The target is phage tail assembly chaperone G from Clostridium cadaveris.

Target sequence: MKITINNKEYKSVKMTRKYYKIYMEAFKQLENKEMYEDDDLDLMIKILVKLYDNNFTEDDINNELSVYEIVYNFMMLQENELLELNKKIEKAQKAFQKSKQ

Starting nanobody, numbered sequentially along the chain: QVQLVESGGGLVQAGGSLRLSCAVSGRTGRIGSMGWFRQAPGKEREFVATIRWMFGTTLYADSVKGRFTISRDTAKNMVFLQMNSLKIEDTALYYCAVTNKYLFYFAKNEDDYDYWGQGTQVTVSS

Co-folded model of the target and the binder:
């Protein structure tokens, strides 16, 4: 997954079990909230920096991204993984059905 | 407290098209996903399509892929099902459903959904 900060594009790390655990621990604190407060945004920013391999800083995000962009990019990390998993499941299901013919 | 109202069902000839609509009212909090299910006479209710609300990401049952399109209007809290190339086997009572949970998977099962509409009948004739 990609994020743009100061007209520079960065790619997120592979969502290994290490990074998935980091993301999910943060998401669980946020999943039932109707509104995000400053501490919630701070948590999202911290996770974005980690999941982009520290290739930008919290200050870069705080100075260059809107609140909407912070939330969007945090939630999109999970959405991207779901899409990729579903593509692989569909591939495996088609291969299995083909082998039964 | 939460109400879903489907509309747009009716009688249509095979090969024809219909567009179903579903409006959500009441205090749902955020919407996580909305979906369409259907139940033919003498059959169990089955999954048709789902849409994840924030990003509009969709998933379809194999039987309707390429023929049906789920879409949303986030401003009006509405979900739609465009049904093209209708077949006699698409005849069913069509239900919309909503969950306020942001799930880590596509909501394909009835138990994933918190609130349900009353259904709208779609009848496809030869």
């Amino acid at each position: 997954m990609k994020i743009t900060i100061n007209n520079k594009e960065y790619k997120s790390v592979k969502m290994t079990r290490k990074y998935y655990k980091i993301y999910m621990e943060a998401f669980k604190q946020l999943e039932n909230k109707e509104m995000y407060e400053d501490d919630d945004l701070d948590l999202m920013i911290k996770i974005l920096v980690k999941l982009y391999d520290n290739n930008f800083t919290e200050d870069d995000i705080n100075n260059e991204l809107s609140v909407y962009e912070i939330v969007y990019n945090f939630m999109m990390l999970q959405e991207n993984e779901l899409l990729e998993l579903n593509k692989k499941i569909e591939k495996a299901q088609k291969a299995f059905q083909k082998s039964k013919q | 407290q939460v109400q879903l109202v489907e509309s747009g069902g009716g009688l249509v000839q095979a090969g024809g098209s219909l567009r179903l609509s579903c409006a959500v009212s009441g205090r749902t909090g955020r919407i996580g996903s909305m979906g369409w299910f259907r139940q033919a006479p003498g059959k169990e209710r089955e999954f048709v399509a789902t849409i994840r609300w924030m990003f509009g990401t969709t998933l379809y049952a194999d039987s309707v892929k390429g023929r049906f399109t789920i879409s949303r209007d986030t401003a009006k809290n509405m979900v739609f099902l465009q049904m093209n190339s209708l077949k006699i086997e698409d005849t069913a009572l069509y239900y919309c459903a909503v969950t306020n949970k942001y799930l880590f998977y596509f909501a394909k099962n009835e138990d994933d959904y918190d609130y349900w509409g009353q259904g709208t009948q779609v009848t496809v004739s030869s």

Every structure and binding outcome here is computed, not measured.

## Positions 54 and 103

The binder's Met54, in CDR2, rests against target Met75, while its CDR3 residue Leu103 has no steady contact. Would the variant with p.Met54Phe and p.Leu103Val be preferred over the starting design?

Prediction: Yes, it is expected to bind better and becomes the incumbent. Phe54 reaches target Val71 as well as Met75, and Val103 makes a backbone hydrogen bond to target Gln78. Either substitution could be responsible.

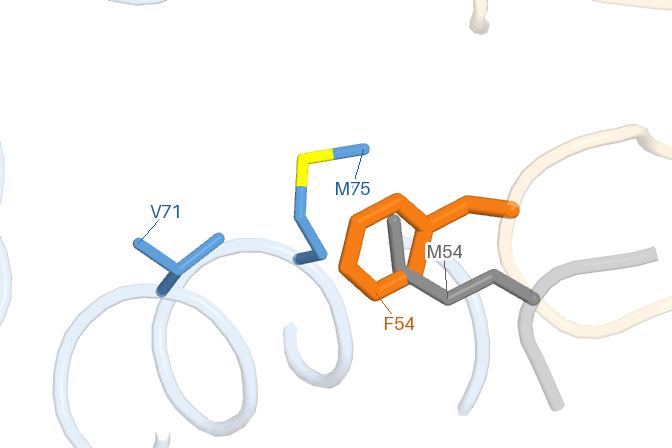
The p.Met54Phe substitution, with the old side chain gray, the new one orange, and target Val71 and Met75 blue. Each close-up shows one of several predicted models, with close polar atoms joined by dashes; the text goes by what most predictions agree on, which may be fewer bonds.

## Positions 29 and 57

The binder's Gly29, in CDR1, grazes target Asn32 and Glu34, and its Thr57, in CDR2, hydrogen-bonds to target Glu79. After p.Gly29Arg and p.Thr57Gly, how well does it bind?

Prediction: Probably far less well, and no reliable pose emerges. Glycine lacks threonine's hydroxyl, and arginine may crowd the target loop, but the effects cannot be separated.

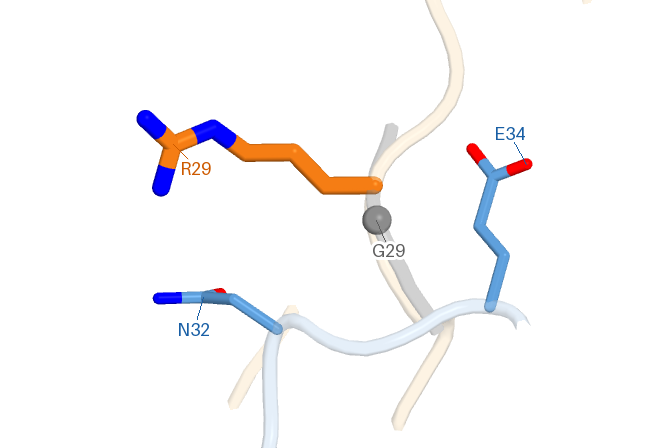
The p.Gly29Arg substitution, overlaid on the earlier pose, near target Asn32 and Glu34.

## Positions 55 and 104

In CDR2, Phe55 contacts target Tyr72, Met75, Met76 and Glu79. In CDR3, Phe104 contacts target Met15, Tyr20, Tyr23, Met24, Gln78 and Glu81. Is the variant with p.Phe55Val and p.Phe104Ser stronger or weaker than the incumbent?

Prediction: Stronger as modelled, so both substitutions carry forward. Val55 keeps the same partners, while Ser104 touches target Met24 and hydrogen-bonds to Gln78. Binder Val103 loses its backbone bond, but Phe54 and Leu59 gain target Tyr68 and Asn86, respectively. The smaller pair may let the loops settle better.

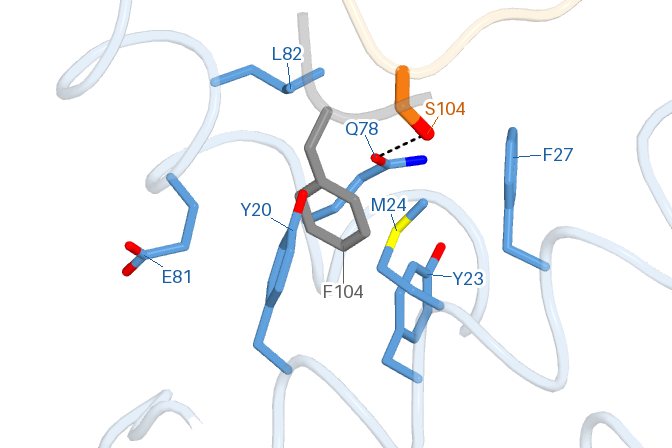
The p.Phe104Ser substitution among target Tyr20, Met24, Gln78 and Glu81.

## Position 30

Arg30, in CDR1, hydrogen-bonds to the target's Tyr36 and Lys33 backbone. Is p.Arg30Val predicted to improve on the incumbent?

Prediction: No, it is a large step backward. Val30 lies against target Glu34, Met35 and Tyr36, bonding backbone to backbone with Glu34. The pose shifts, and binder Phe54 loses target Tyr72 and Met75. Arginine's long polar reach may hold this loop without disturbing the helix contacts.

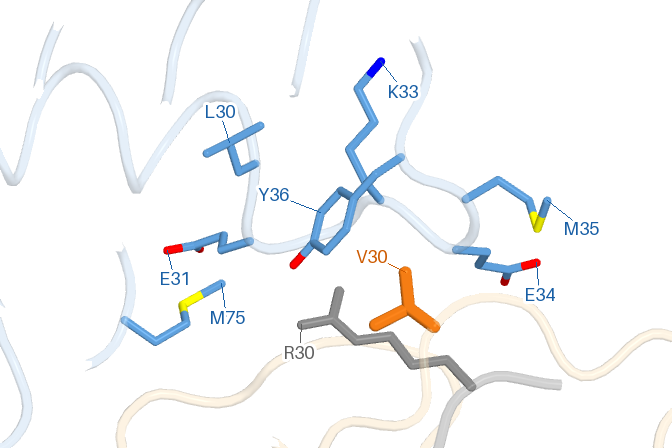
The p.Arg30Val substitution beside target Lys33, Glu34, Met35 and Tyr36.

## Position 106

Phe106, in CDR3, sits against target Leu82 and Leu83. How does predicted affinity change with p.Phe106Tyr?

Prediction: It falls. Tyr106 touches the same leucines, while binder Thr57 trades packing against target Leu83 for Glu79. An added hydroxyl may be poorly suited to this greasy patch.

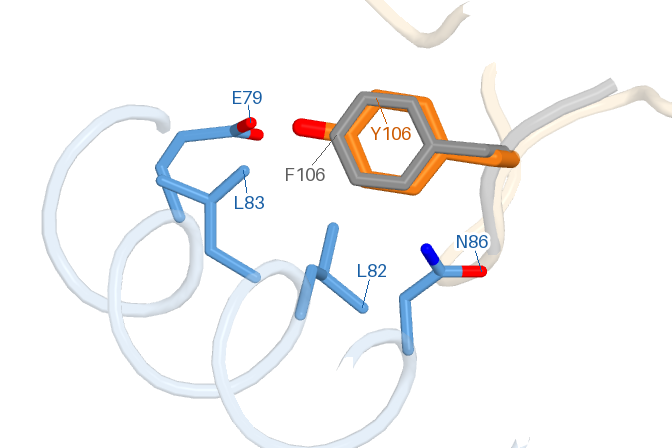
The p.Phe106Tyr substitution near target Leu82, Leu83 and Asn86.

## Position 104

The binder's Ser104 touches target Met24 and hydrogen-bonds to Gln78. Does p.Ser104Leu compromise binding relative to the incumbent?

Prediction: Yes, predicted binding suffers badly, and the binder cannot be placed with confidence. Leucine cannot make serine's side-chain hydrogen bond, and its branching may fit awkwardly. Bulk alone is an incomplete explanation, since earlier designs accommodate phenylalanine here.

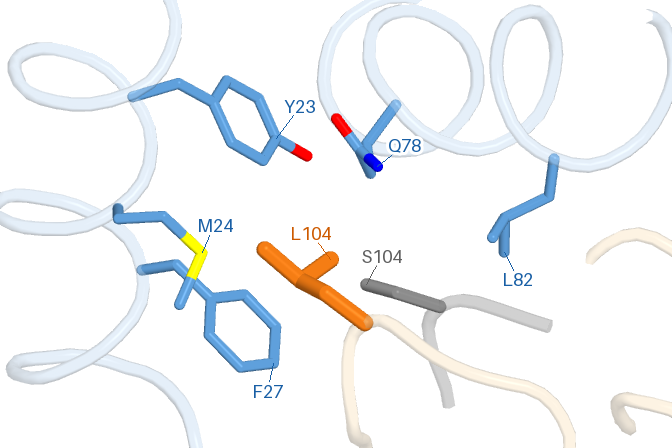
The p.Ser104Leu substitution with target Met24, Phe27 and Gln78.

## Position 55

The binder's Val55 nestles against target Tyr72, Met75, Met76 and Glu79. Would the p.Val55Leu variant be preferred for engaging the target?

Prediction: No, the incumbent is expected to bind far better. The variant has no dependable pose. Both the smaller valine and the larger phenylalanine dock here, so shape may matter more than size.

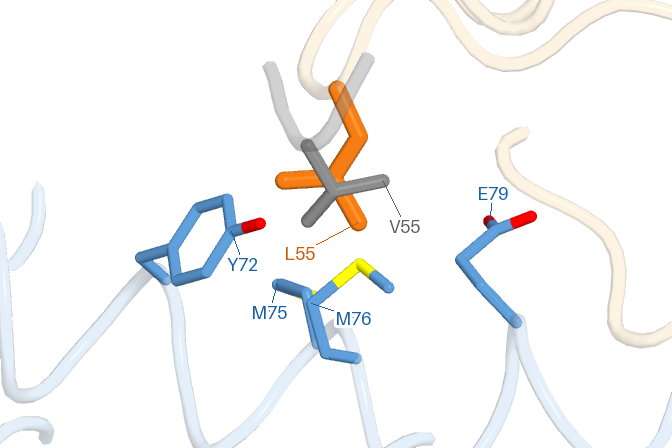
The p.Val55Leu substitution with target Tyr72, Met75, Met76 and Glu79.

## Positions 30 and 106

The binder's Arg30 bonds to the target's Lys33 backbone and Tyr36, and its Phe106 covers target Leu82 and Leu83. After p.Arg30Asn and p.Phe106Ile, how well does it bind?

Prediction: Probably less well than before. Asn30 hydrogen-bonds to the target backbone at Lys33 and Glu34, but only rests against Tyr36. Ile106 touches target Asn86 instead of the leucines. Losing either the tyrosine bond or the aromatic packing could explain the decline.

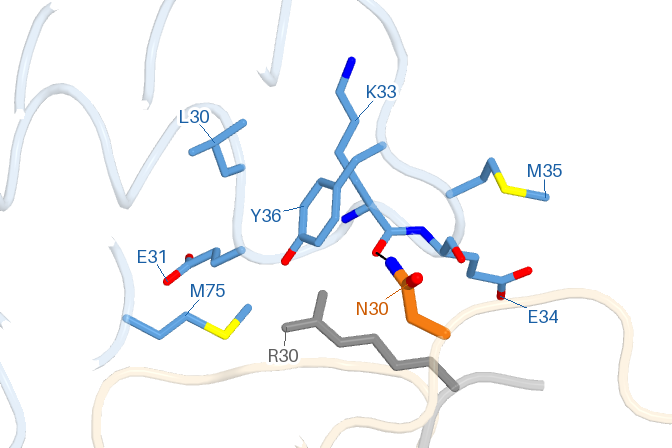
The p.Arg30Asn substitution beside target Lys33, Glu34 and Tyr36.

## Positions 59 and 102

Leu59, in CDR2, touches target Asn86, and Tyr102, in CDR3, lies against target Phe27 and Met75. Do p.Leu59Asp and p.Tyr102Leu make a stronger or weaker binder?

Prediction: Much weaker, as computed. Asp59 hydrogen-bonds to target Asn86 but brings negative charge close to Glu90. Leu102 keeps the old packing partners and adds target Glu31, including a backbone bond. Charge repulsion, the missing aromatic ring or both may outweigh these additions.

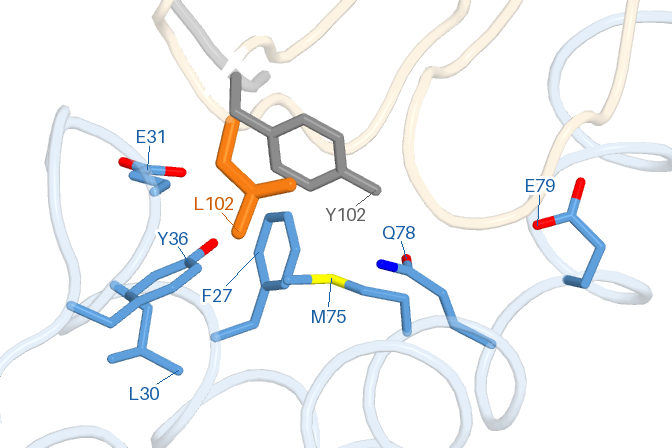
The p.Tyr102Leu substitution among target Phe27, Glu31 and Met75.

## Positions 102 and 104

The binder's Tyr102 meets target Phe27 and Met75, while its Ser104 meets target Met24 and Gln78. Is the variant with p.Tyr102Trp and p.Ser104Leu predicted to be an improvement?

Prediction: No, it is a long step backward, with no trustworthy pose. Leu104 alone already causes a large setback, so this says little about tryptophan.

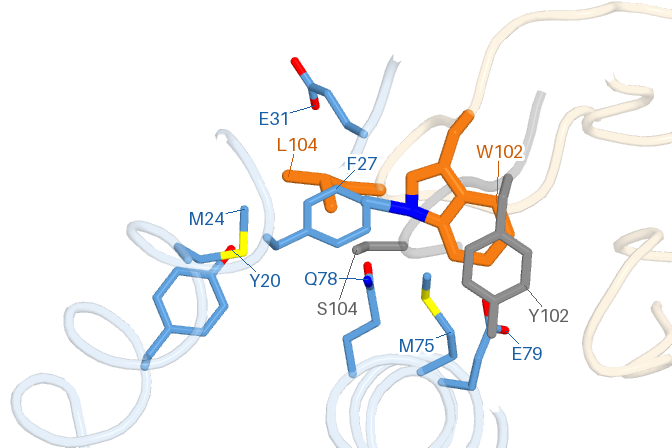
The p.Tyr102Trp and p.Ser104Leu substitutions with target Met24, Phe27, Met75 and Gln78.

## Position 104 again

The binder's Ser104 offers a small polar side chain to target Met24 and Gln78. What happens to predicted affinity with p.Ser104Gly?

Prediction: It falls. Gly104 only brushes target Phe27, Gln78 and Leu82, and binder Lys108 loses its salt bridge to target Glu90. Alongside the leucine result, this suggests that serine's hydroxyl contributes something that smallness alone cannot.

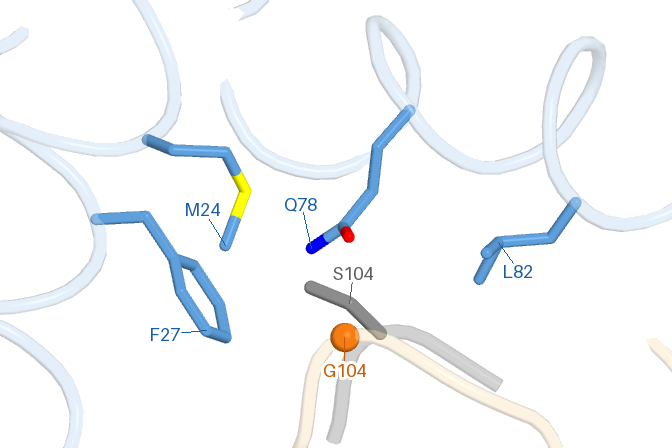
The p.Ser104Gly substitution near target Met24, Phe27, Gln78 and Leu82.

## Positions 55 and 59

The binder's Val55 contacts target Tyr72, Met75, Met76 and Glu79, and its Leu59 contacts target Asn86. Do p.Val55Pro and p.Leu59Val compromise binding?

Prediction: Yes, modelled binding weakens. Both new residues keep the old partners, so the contacts do not explain the result. Proline's constraint on the CDR2 backbone is one possibility.

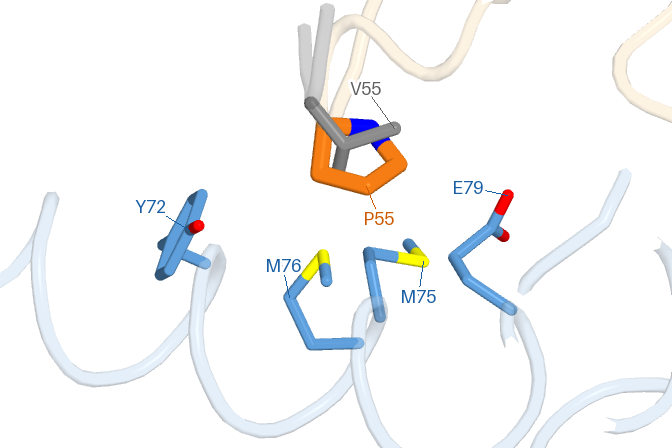
The p.Val55Pro substitution against target Tyr72, Met75, Met76 and Glu79.

## Position 58

Thr58, in CDR2, makes only glancing contact with target Leu83. Would the p.Thr58Gln variant be preferred over the incumbent?

Prediction: Yes, it is expected to bind better and becomes the new incumbent. Gln58 is just as peripheral, and no change in contacts accounts for the gain.

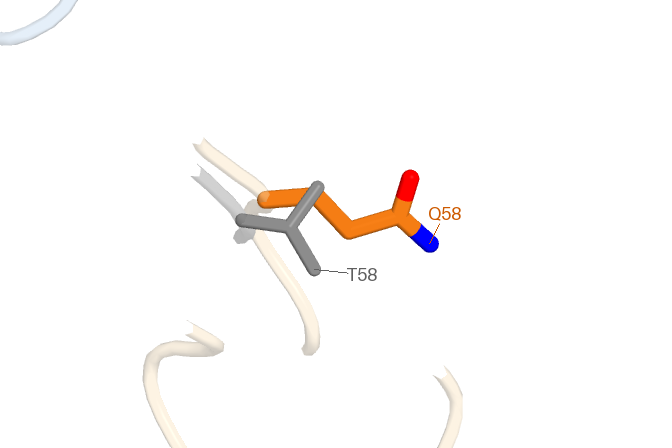
The p.Thr58Gln substitution, with no target residue close enough to draw.

## Position 105

Tyr105, in CDR3, skims target Leu82. After p.Tyr105Ala, how well does the nanobody bind?

Prediction: Probably better than before, and the substitution is kept. Ala105 also scarcely reaches that leucine. Removing a little-used ring might help the loop settle, though the contacts offer no explanation.

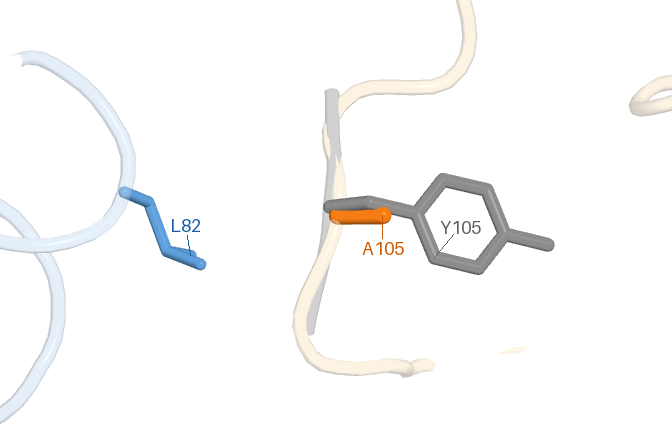
The p.Tyr105Ala substitution near target Leu82.

## Positions 57 and 108

The binder's Thr57 hydrogen-bonds to target Glu79 and touches Leu83. In CDR3, Lys108 hydrogen-bonds to target Asn86 and forms a salt bridge with Glu90. Is the variant with p.Thr57Leu and p.Lys108Asp stronger or weaker?

Prediction: Far weaker as modelled, without a credible pose. Leucine removes a hydrogen-bonding hydroxyl, and aspartate could turn attraction to target Glu90 into repulsion. Either might be enough.

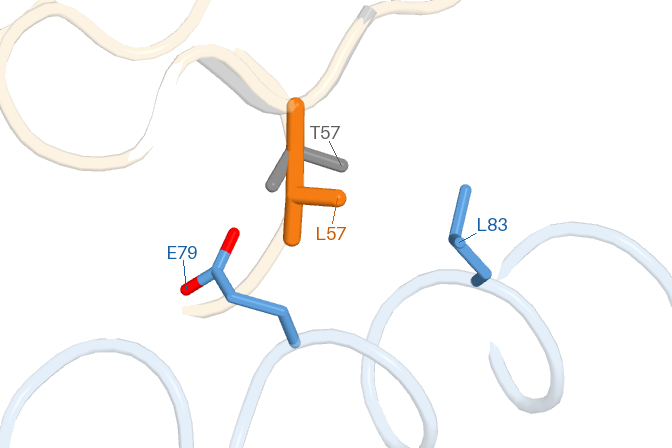
The p.Thr57Leu substitution, overlaid on the earlier pose, beside target Glu79 and Leu83.

## Positions 54 and 106

The binder's Phe54 spans target Tyr68, Val71, Tyr72 and Met75, and its Phe106 spans target Leu82, Leu83 and Asn86. Are p.Phe54Leu and p.Phe106Pro predicted to improve on the incumbent?

Prediction: No, they are a major step backward and leave the pose uncertain. Losing both rings probably reduces hydrophobic packing, and proline may distort CDR3, but neither substitution is tested alone.

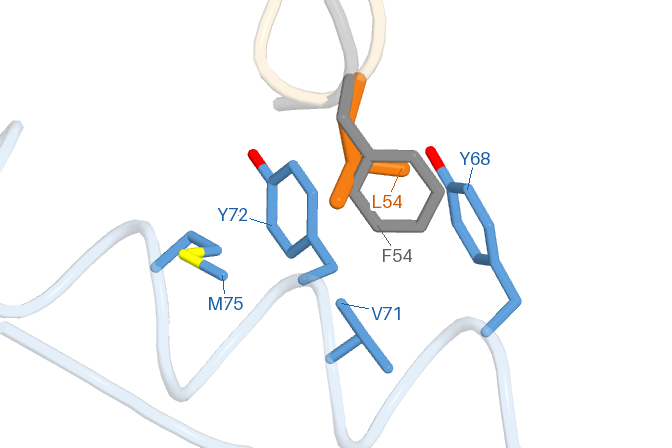
The p.Phe54Leu substitution with target Tyr68, Val71, Tyr72 and Met75.

## What the predictions favor

The best design carries p.Met54Phe, p.Phe55Val, p.Thr58Gln, p.Leu103Val, p.Phe104Ser and p.Tyr105Ala. It is predicted to bind far better than the starting nanobody, with a confidently modelled interface.

Final sequence: QVQLVESGGGLVQAGGSLRLSCAVSGRTGRIGSMGWFRQAPGKEREFVATIRWFVGTQLYADSVKGRFTISRDTAKNMVFLQMNSLKIEDTALYYCAVTNKYVSAFAKNEDDYDYWGQGTQVTVSS

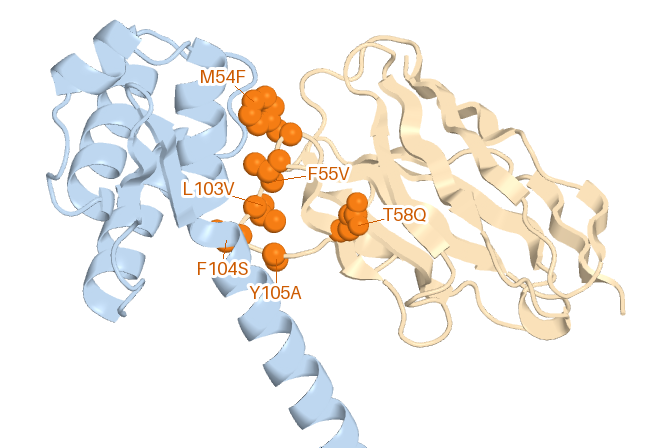
The final complex, with the target pale blue, the binder pale orange and side chains that differ from the start as orange spheres.

The predictions favor a hydrophobic core against the target's helices. Binder Phe54 and a compact Val55 cover the patch around target Tyr72 and Met75. Binder Tyr102 presents an aromatic ring to target Phe27, and Phe106 presents another to target Leu82 and Leu83.

Around that core, they favor specific polar partners: Arg30 for the target's Lys33 backbone and Tyr36, Arg52 and Thr57 for target Glu79, Ser104 for target Gln78, and Lys108 for target Glu90. Support for binder Arg52 comes only from its modelled contacts, and Thr57 and Lys108 are changed only alongside other positions. At the binder's margins, Gln58 and Ala105 each help for reasons the contacts leave open.

The clearest things to avoid in the binder are leucine at 55 or 104 and valine at 30, followed by glycine at 104 and tyrosine at 106. Paired substitutions also caution against proline at 55 or 106 and added negative charge near target Glu90.